Side-chain changes in a minibinder against a bacterial nucleotidyltransferase-associated domain

The target was a bacterial protein annotated as containing a PII-uridylyltransferase/glutamine-synthetase adenylyltransferase domain, and the sequence used may represent just one of its domains. Its site was a largely helical surface bordered by loops, combining nonpolar and charged residues. Every structure and effect described here was computed, and none rests on a binding measurement.

Target sequence: MPENLAEEIYRLRQRMEKELGKENDQHRNIKTGRGGMVDVEFIAQYLQLKHGKGRPDLQCRNTLDALAVLQSESLISEKDYETLSTGYKFLRRLENKLRLVHDQSVNELTADSAYLKKLARHLGYKESSGHPEQLFQQEYAARTQAIREAFNRILSCSENA

Starting binder, 63 residues: PTLRDFAEALERQMLGEEQGEFDEAVAAGDTDLAEHVDQIIKASKGMFAVVFDIVAEEERRKQ

Co-folded model of the target and the binder:
Amino acid sequence: MPENLAEEIYRLRQRMEKELGKENDQHRNIKTGRGGMVDVEFIAQYLQLKHGKGRPDLQCRNTLDALAVLQSESLISEKDYETLSTGYKFLRRLENKLRLVHDQSVNELTADSAYLKKLARHLGYKESSGHPEQLFQQEYAARTQAIREAFNRILSCSENA
Amino acid sequence: PTLRDFAEALERQMLGEEQGEFDEAVAAGDTDLAEHVDQIIKASKGMFAVVFDIVAEEERRKQ
Repeated sequence: MPENLAEEIYRLRQRMEKELGKENDQHRNIKTGRGGMVDVEFIAQYLQLKHGKGRPDLQCRNTLDALAVLQSESLISEKDYETLSTGYKFLRRLENKLRLVHDQSVNELTADSAYLKKLARHLGYKESSGHPEQLFQQEYAARTQAIREAFNRILSCSENA
Repeated sequence: PTLRDFAEALERQMLGEEQGEFDEAVAAGDTDLAEHVDQIIKASKGMFAVVFDIVAEEERRKQ
């Protein structure tokens, strides 16, 4: 295994985020954006590569199955497992709803209020607290932030030289 | 260098190193290690398959 494996995976992830995610105040990308599905997938894949020698059961193609095995082997904490697994499930449910709404694969969320309100209703957010789109956006921000924090910690690739 | 070029170069580097480890394990007669390195090779191929699927989808959508 390359000694700089984590650094190379981090560089690849950063380029995917910047060049494919292209996030800003008006657009988020649930797959390639900050804290998106690719962050979770890369965490699972990195740990499979780092710890894979002598552990054939780590070779799971399904991300959630891989996370479960990693947790059972104590290669991620119970807290990180909860963050990554529930966050990934949330993002996969969102991906499925976007596919149904658009009748094609769509990974981008726009800041359009009417669009987000419609999407939030499809996701089951209640209007009792005011705006369902705000509830969705708050959960999305919280979950993607928690995923990205786990990504940085697990890869140990903060900007420190 | 494009994102695709970067990912292809990284894949070649990782698979080349892993293939070397596999070949060494085989030469040493360590079949358990060879099997485990082969599984690591498959994991690397899986990761880059995900990367390239995403890149190809974006290239198609922007066509």

The binder presented two helices. The first lay along the target's Leu5 to Leu20, while the second reached Met16, Phe42, Gln45 and the loop from Gly52 to Gln59. Each round altered the incumbent, the best binder so far, and was judged against it.

Round 1 combined p.Ala7Val and p.Glu17Leu in the first helix and was predicted to be damaging. Binder Ala7 had only grazed target Leu12, and binder Glu17 target Pro2. The variant could not be placed reliably, so neither change could be singled out, and the starting design remained the incumbent.

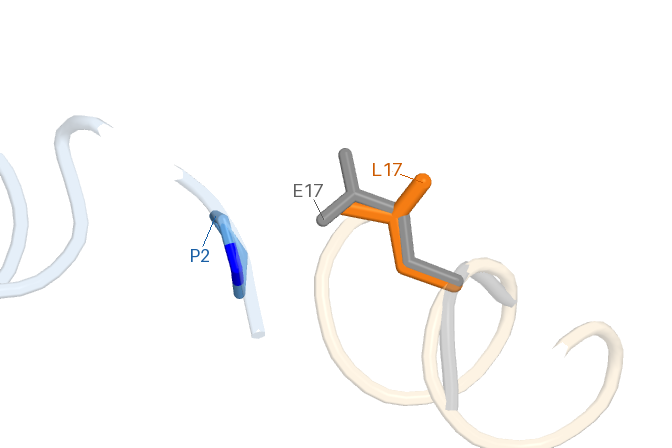
The p.Glu17Leu change near target Pro2, overlaid on the earlier pose, with the old side chain gray, the new one orange and target residues blue. Dashes in these pictures mark polar contacts in a single prediction; a bond that most other predictions lack is treated as absent in the text.

In round 2, p.Phe6Ala was disfavored by the calculation. The binder's ring had rested against target Arg11 and Leu12, and without it no dependable pose emerged. A methyl group probably offered too little to replace that contact.

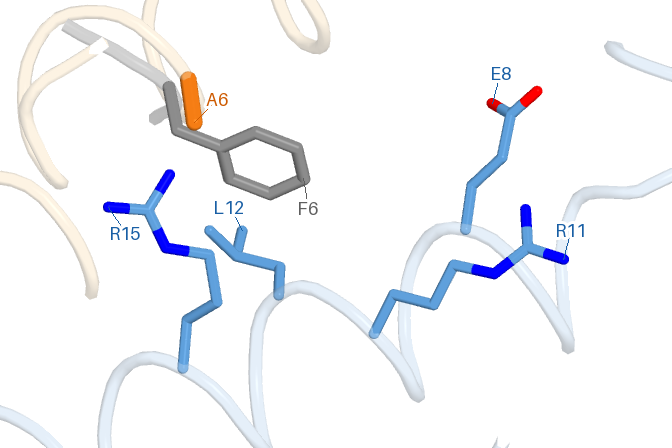
The p.Phe6Ala change with target Glu8, Arg11, Leu12 and Arg15.

Round 3 introduced p.Gln39Val in the second helix, which was predicted to be tolerated. Valine kept the glutamine's contacts with target Pro56 and Gln59 and added Gly52, suggesting that the amide was dispensable. With no clear gain, the change was not retained.

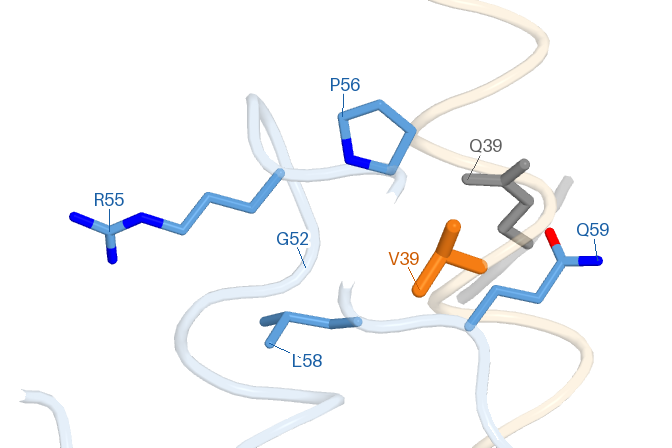
The p.Gln39Val change beside target Gly52, Pro56 and Gln59.

With p.Glu18Ala and p.Val51Ile in round 4, the modelled interface deteriorated. Binder Glu18 had been at the margin of target Leu49, whereas binder Val51 sat against target Leu12, Met16 and Phe42. The variant's position was uncertain, leaving the cause unresolved.

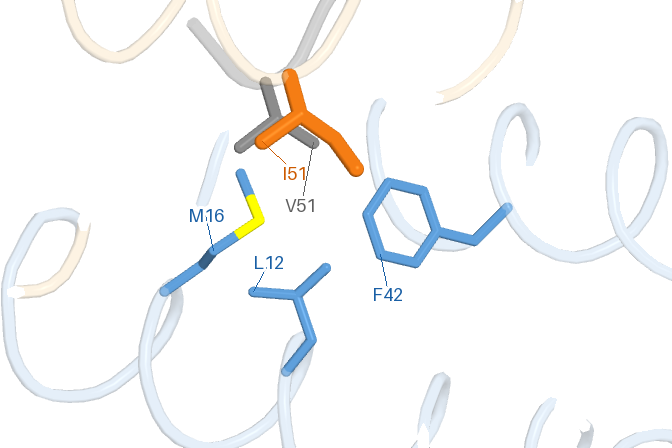
The p.Val51Ile change among target Leu12, Met16 and Phe42.

The single change of round 5, p.Leu10Asn, was predicted to destabilize the complex severely. The binder's leucine had lain against target Glu8, and the asparagine variant found no convincing placement. Asparagine is polar and a poor helix former, so it may have weakened both the packing and the first helix itself.

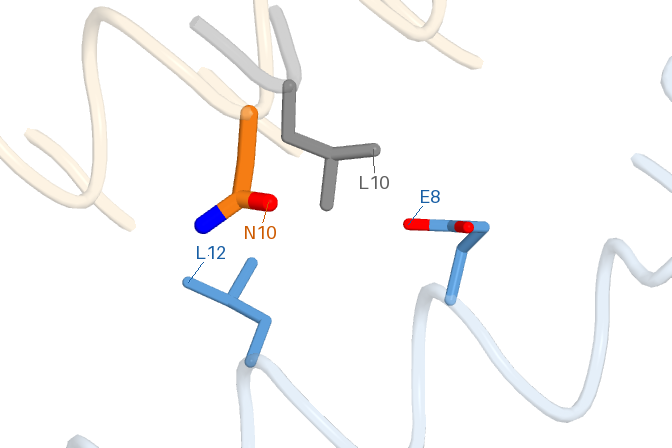
The p.Leu10Asn change with target Glu8 and Leu12.

Round 6 paired p.Phe6Glu with p.Glu17Leu and scored above the starting design, becoming the incumbent. Binder Glu6 exchanged the ring's contacts with target Arg11 and Leu12 for a salt bridge to Arg15, and binder Leu17 now settled against target Pro2. The pose shifted, bringing binder Ala7 onto target Leu12 and binder Leu10 onto target Ile9 and Phe42, although binder Met14 left target Leu5. An acid beside arginine and a leucine beside proline both made chemical sense, but their contributions were not separated.

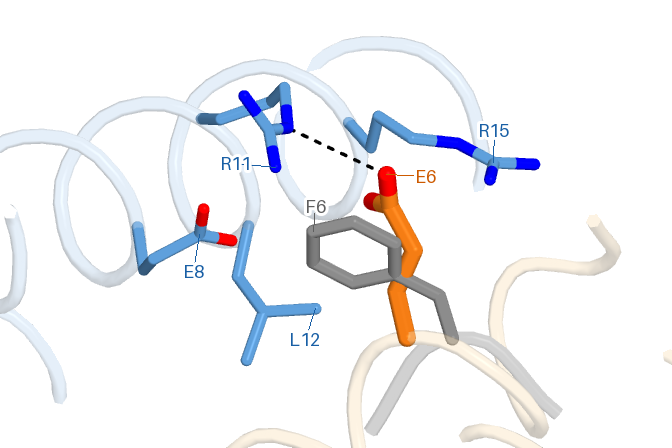
The p.Phe6Glu change with target Glu8, Arg11, Leu12 and Arg15.

In round 7, p.Glu18Asn was predicted to be damaging and was discarded. In the incumbent, binder Glu18 leaned on target Leu49, but the shorter asparagine held no persistent contact. The binder moved, and its Leu10 lost target Ile9 and Leu12. Glutamate's length or its greater helix propensity may have helped hold the helix in place.

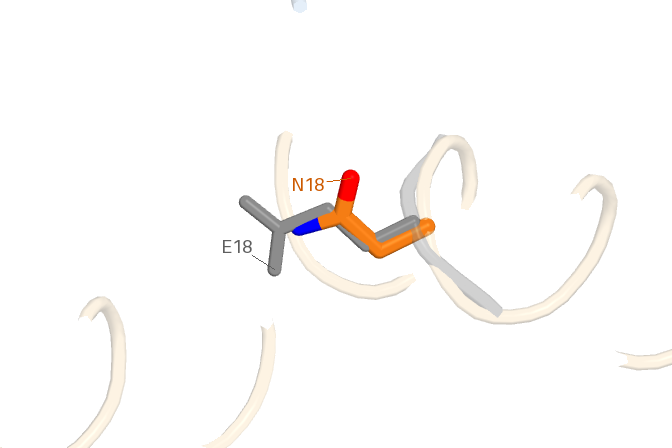
The p.Glu18Asn change, with the old binder overlaid on the new pose and no target residue near enough to draw.

The round 8 variant, carrying p.Glu6Lys and p.Ile54Met, scored below the incumbent. Binder Lys6 gave up the salt bridge to target Arg15 and lay against target Glu19, close to the like charge of Lys22. Binder Met54 kept the isoleucine's contacts with target Leu20 and Thr32 and added Asn107. The charge reversal seemed the likelier cause, though it was not tested alone.

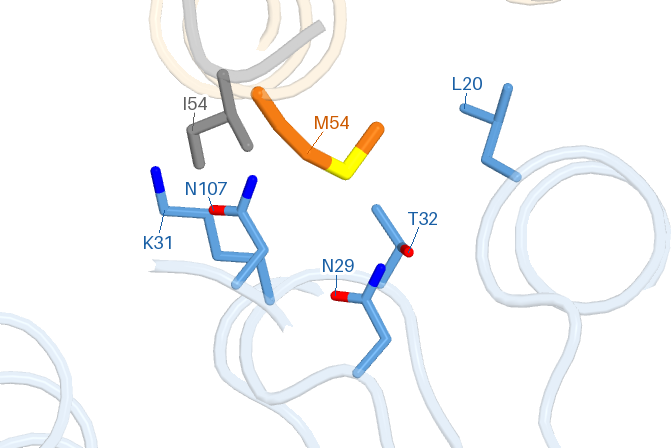
The p.Ile54Met change near target Leu20, Thr32 and Asn107, with the old binder overlaid on the new pose.

Round 9 made one change, p.Gln13Lys, and the modelled interface improved greatly. The binder's glutamine had merely brushed target Pro2, Asn4, Leu5 and Glu8, whereas lysine lay along Glu8 and formed a salt bridge with it. Giving that acid a positive partner plausibly explained the gain, and the variant became the incumbent.

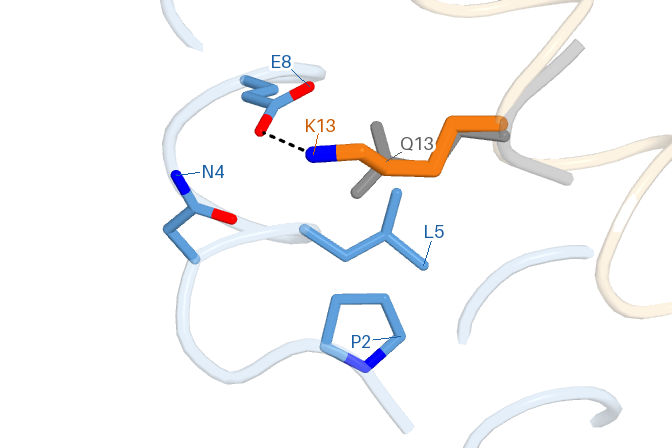
The p.Gln13Lys change with target Pro2, Asn4, Leu5 and Glu8.

Together, p.Leu10Phe and p.Glu18Leu were strongly disfavored in round 10. Binder Phe10 kept target Glu8, Ile9 and Leu12 but lost Phe42, while position 18 moved from target Leu49 to Met1. As the pose shifted, binder Glu6 and Ala7 both left target Leu12. The ring may have fitted poorly, but losing Glu18 could also account for the result.

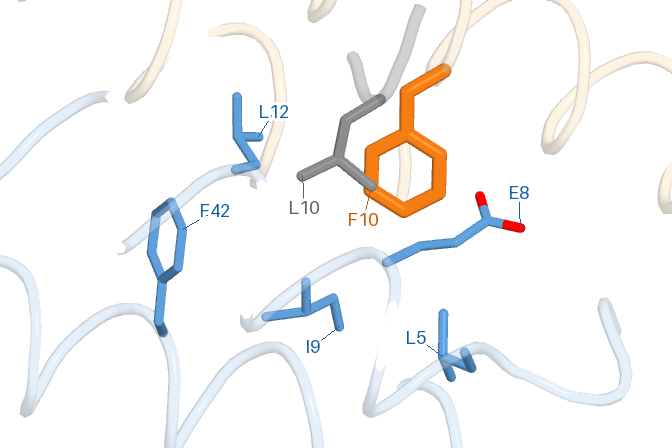
The p.Leu10Phe change among target Leu5, Glu8, Ile9, Leu12 and Phe42.

In round 11, p.Val51Leu scored far below the incumbent. Binder Val51 had touched only target Met16 in this pose, and leucine reached Val38 and Phe42 as well. Elsewhere, binder Leu10 lost target Glu8 and binder Val50 lost target Lys31. The larger side chain may have disturbed neighboring packing, although the contacts did not explain so large a penalty.

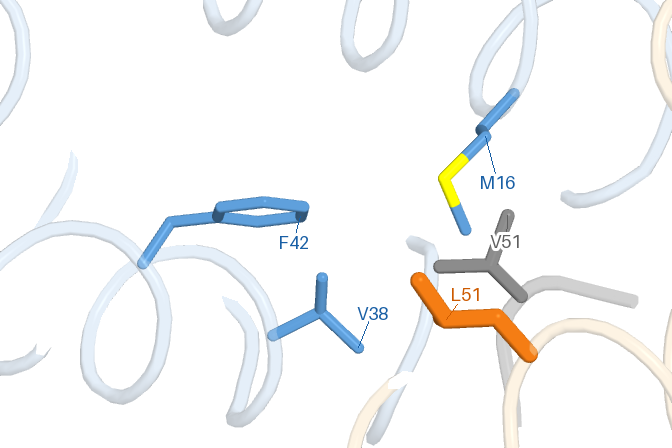
The p.Val51Leu change with target Met16, Val38 and Phe42.

Round 12 brought p.His36Tyr and p.Val55Glu into the second helix, a pair predicted to be highly damaging. Binder His36 had rested on target Pro56, and binder Val55 at the fringe of target Leu20. No trustworthy pose was obtained, so the larger ring and the new charge both remained possible causes.

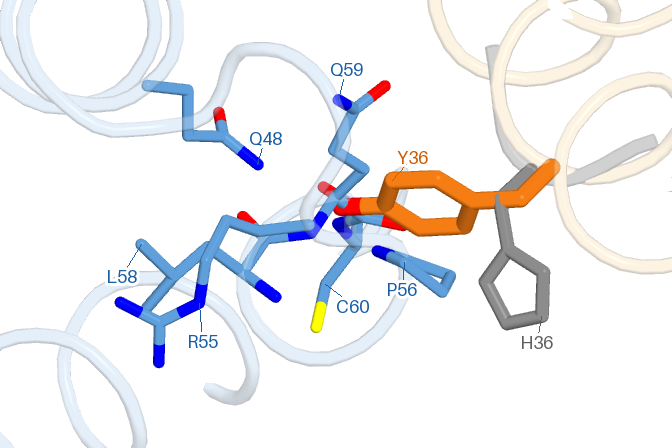
The p.His36Tyr change near target Gln48, Pro56 and Gln59, overlaid on the earlier pose.

For round 13, p.Pro1Leu and p.Glu18Val were predicted to destabilize the complex markedly. The binder's first residue kept its backbone hydrogen bond to target Arg15, but Val18 scarcely reached target Leu49, and binder Glu21 lost its hydrogen bond to target Gln59. This fitted the earlier losses on replacing Glu18, without excluding a role for Pro1.

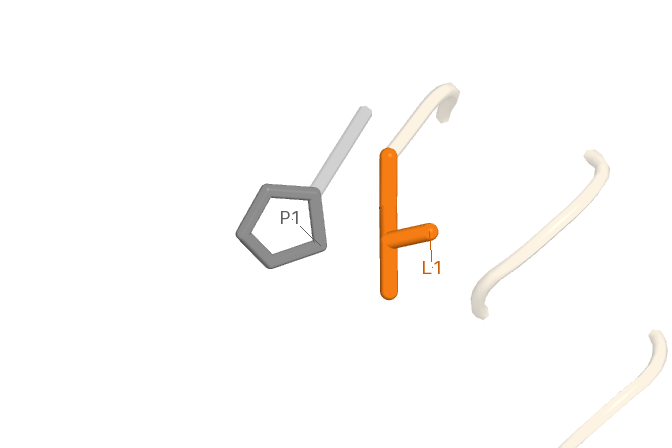
The p.Pro1Leu change, with no target residue near enough to draw.

Round 14 combined p.Met14Phe with p.Ile54Ala, was predicted to be advantageous, and supplied the next incumbent. Binder Met14 had contacted only target Leu49, whereas phenylalanine spanned Leu5, Ile9, Phe42, Gln45 and Leu49. Binder Ala54 largely withdrew from target Leu20 and Thr32. The ring's fit in a mostly nonpolar pocket was the more plausible source of the gain, though neither change was isolated.

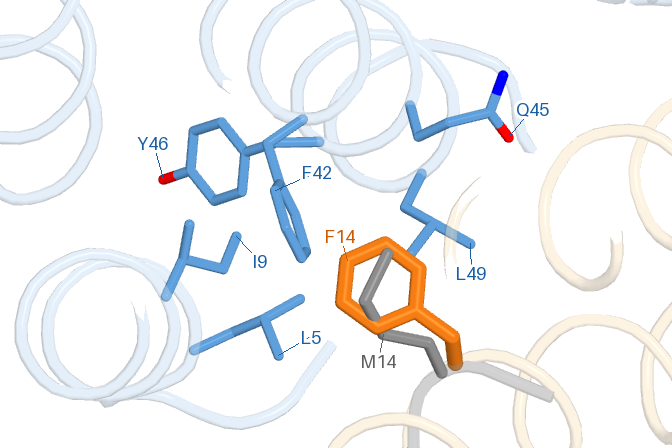
The p.Met14Phe change among target Leu5, Ile9, Phe42, Gln45, Tyr46 and Leu49.

Round 15 restored two starting residues through p.Glu6Phe and p.Phe14Met, and the modelled interface deteriorated sharply. Binder Phe6 touched target Arg11, Leu12 and Arg15 but could not replace the salt bridges that Glu6 now made with both arginines. Binder Met14 retained only target Leu5, and in the altered pose binder Leu10 lost target Ile9 and Phe42. The result supported Glu6 and Phe14 jointly, without ranking them.

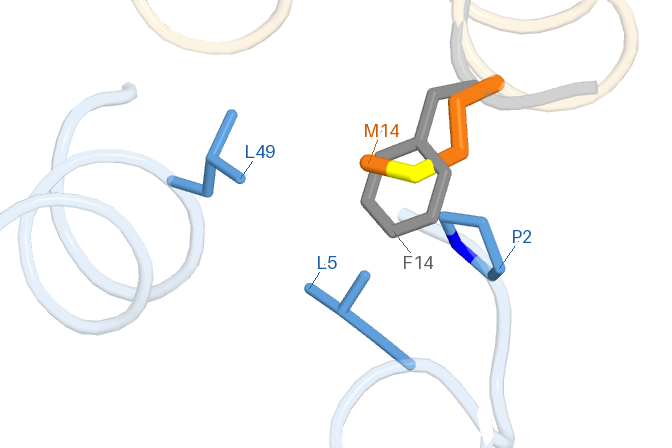
The p.Phe14Met change near target Pro2, Leu5 and Leu49, with the old binder overlaid on the new pose.

In round 16, p.Leu3Ile and p.Glu58Val scored about level with the incumbent and were not adopted. Binder Ile3 kept target Arg15 and Met16 but lost Leu20, while binder Val58 kept the glutamate's contact with target Leu20 and added Glu19. This end of the interface appeared permissive, unless opposing effects cancelled.

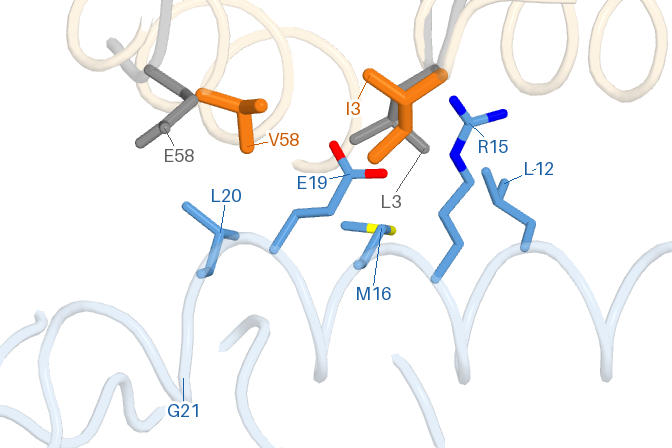
The p.Leu3Ile and p.Glu58Val changes with target Arg15, Met16, Glu19 and Leu20.

The changes of round 17, p.Lys42Arg and p.Phe48Trp, were disfavored by the calculation. Binder Arg42, like the lysine before it, held a positive charge against target Arg61. Binder Trp48 kept target Phe42 and added Leu12, but binder Leu10 lost target Phe42. The larger ring may have crowded that leucine, although the arginine's part was unknown.

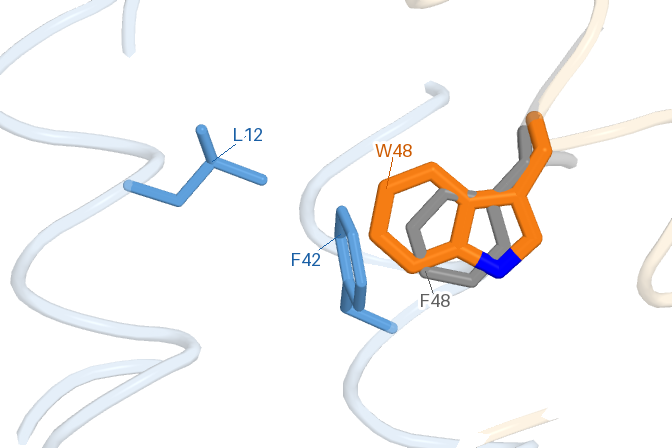
The p.Phe48Trp change with target Leu12 and Phe42.

The best design was therefore that of round 14, carrying p.Phe6Glu, p.Gln13Lys, p.Met14Phe, p.Glu17Leu and p.Ile54Ala. It scored far above the starting binder, and its interface was predicted with confidence.

Final binder: PTLRDEAEALERKFLGLEQGEFDEAVAAGDTDLAEHVDQIIKASKGMFAVVFDAVAEEERRKQ

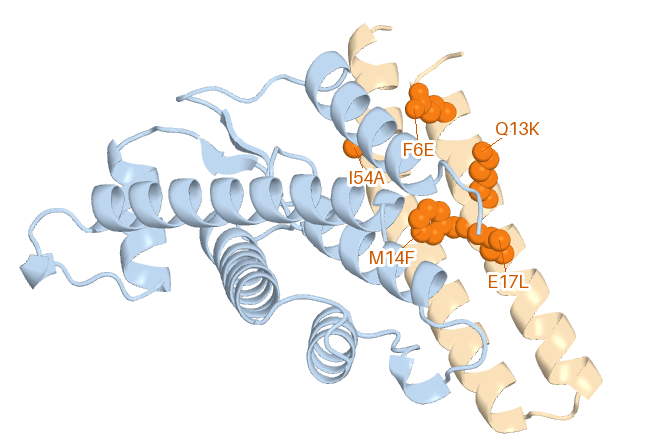
The whole final complex, with the target pale blue, the binder pale orange and side chains differing from the start as orange spheres.

For this target, the predictions favored a nonpolar core flanked by complementary charges. In the binder's first helix, Leu10 and Phe14 covered the target surface formed by Leu5, Ile9, Leu12, Phe42 and Leu49, with Ala7 and Leu17 alongside. An acid at binder position 6 suited target Arg11 and Arg15, and lysine at position 13, opposite target Glu8, gave the clearest gain from a single change. In the second helix, binder Met47 and Phe48 met target Phe42, and the compact Val51 met target Met16. Binder Glu18 was best kept beside target Leu49, since every variant replacing it scored lower, though only asparagine was tested alone.

The calculations argued against asparagine at binder position 10, leucine at 51 and alanine at 6. Less directly, because other changes accompanied them, they also disfavored a positive charge at 6 and larger side chains at 7, 10, 36 and 48. Positions 3, 39 and 58 appeared to allow some latitude, and position 54 did not seem to need bulk. Touching more target residues did not by itself improve predicted binding.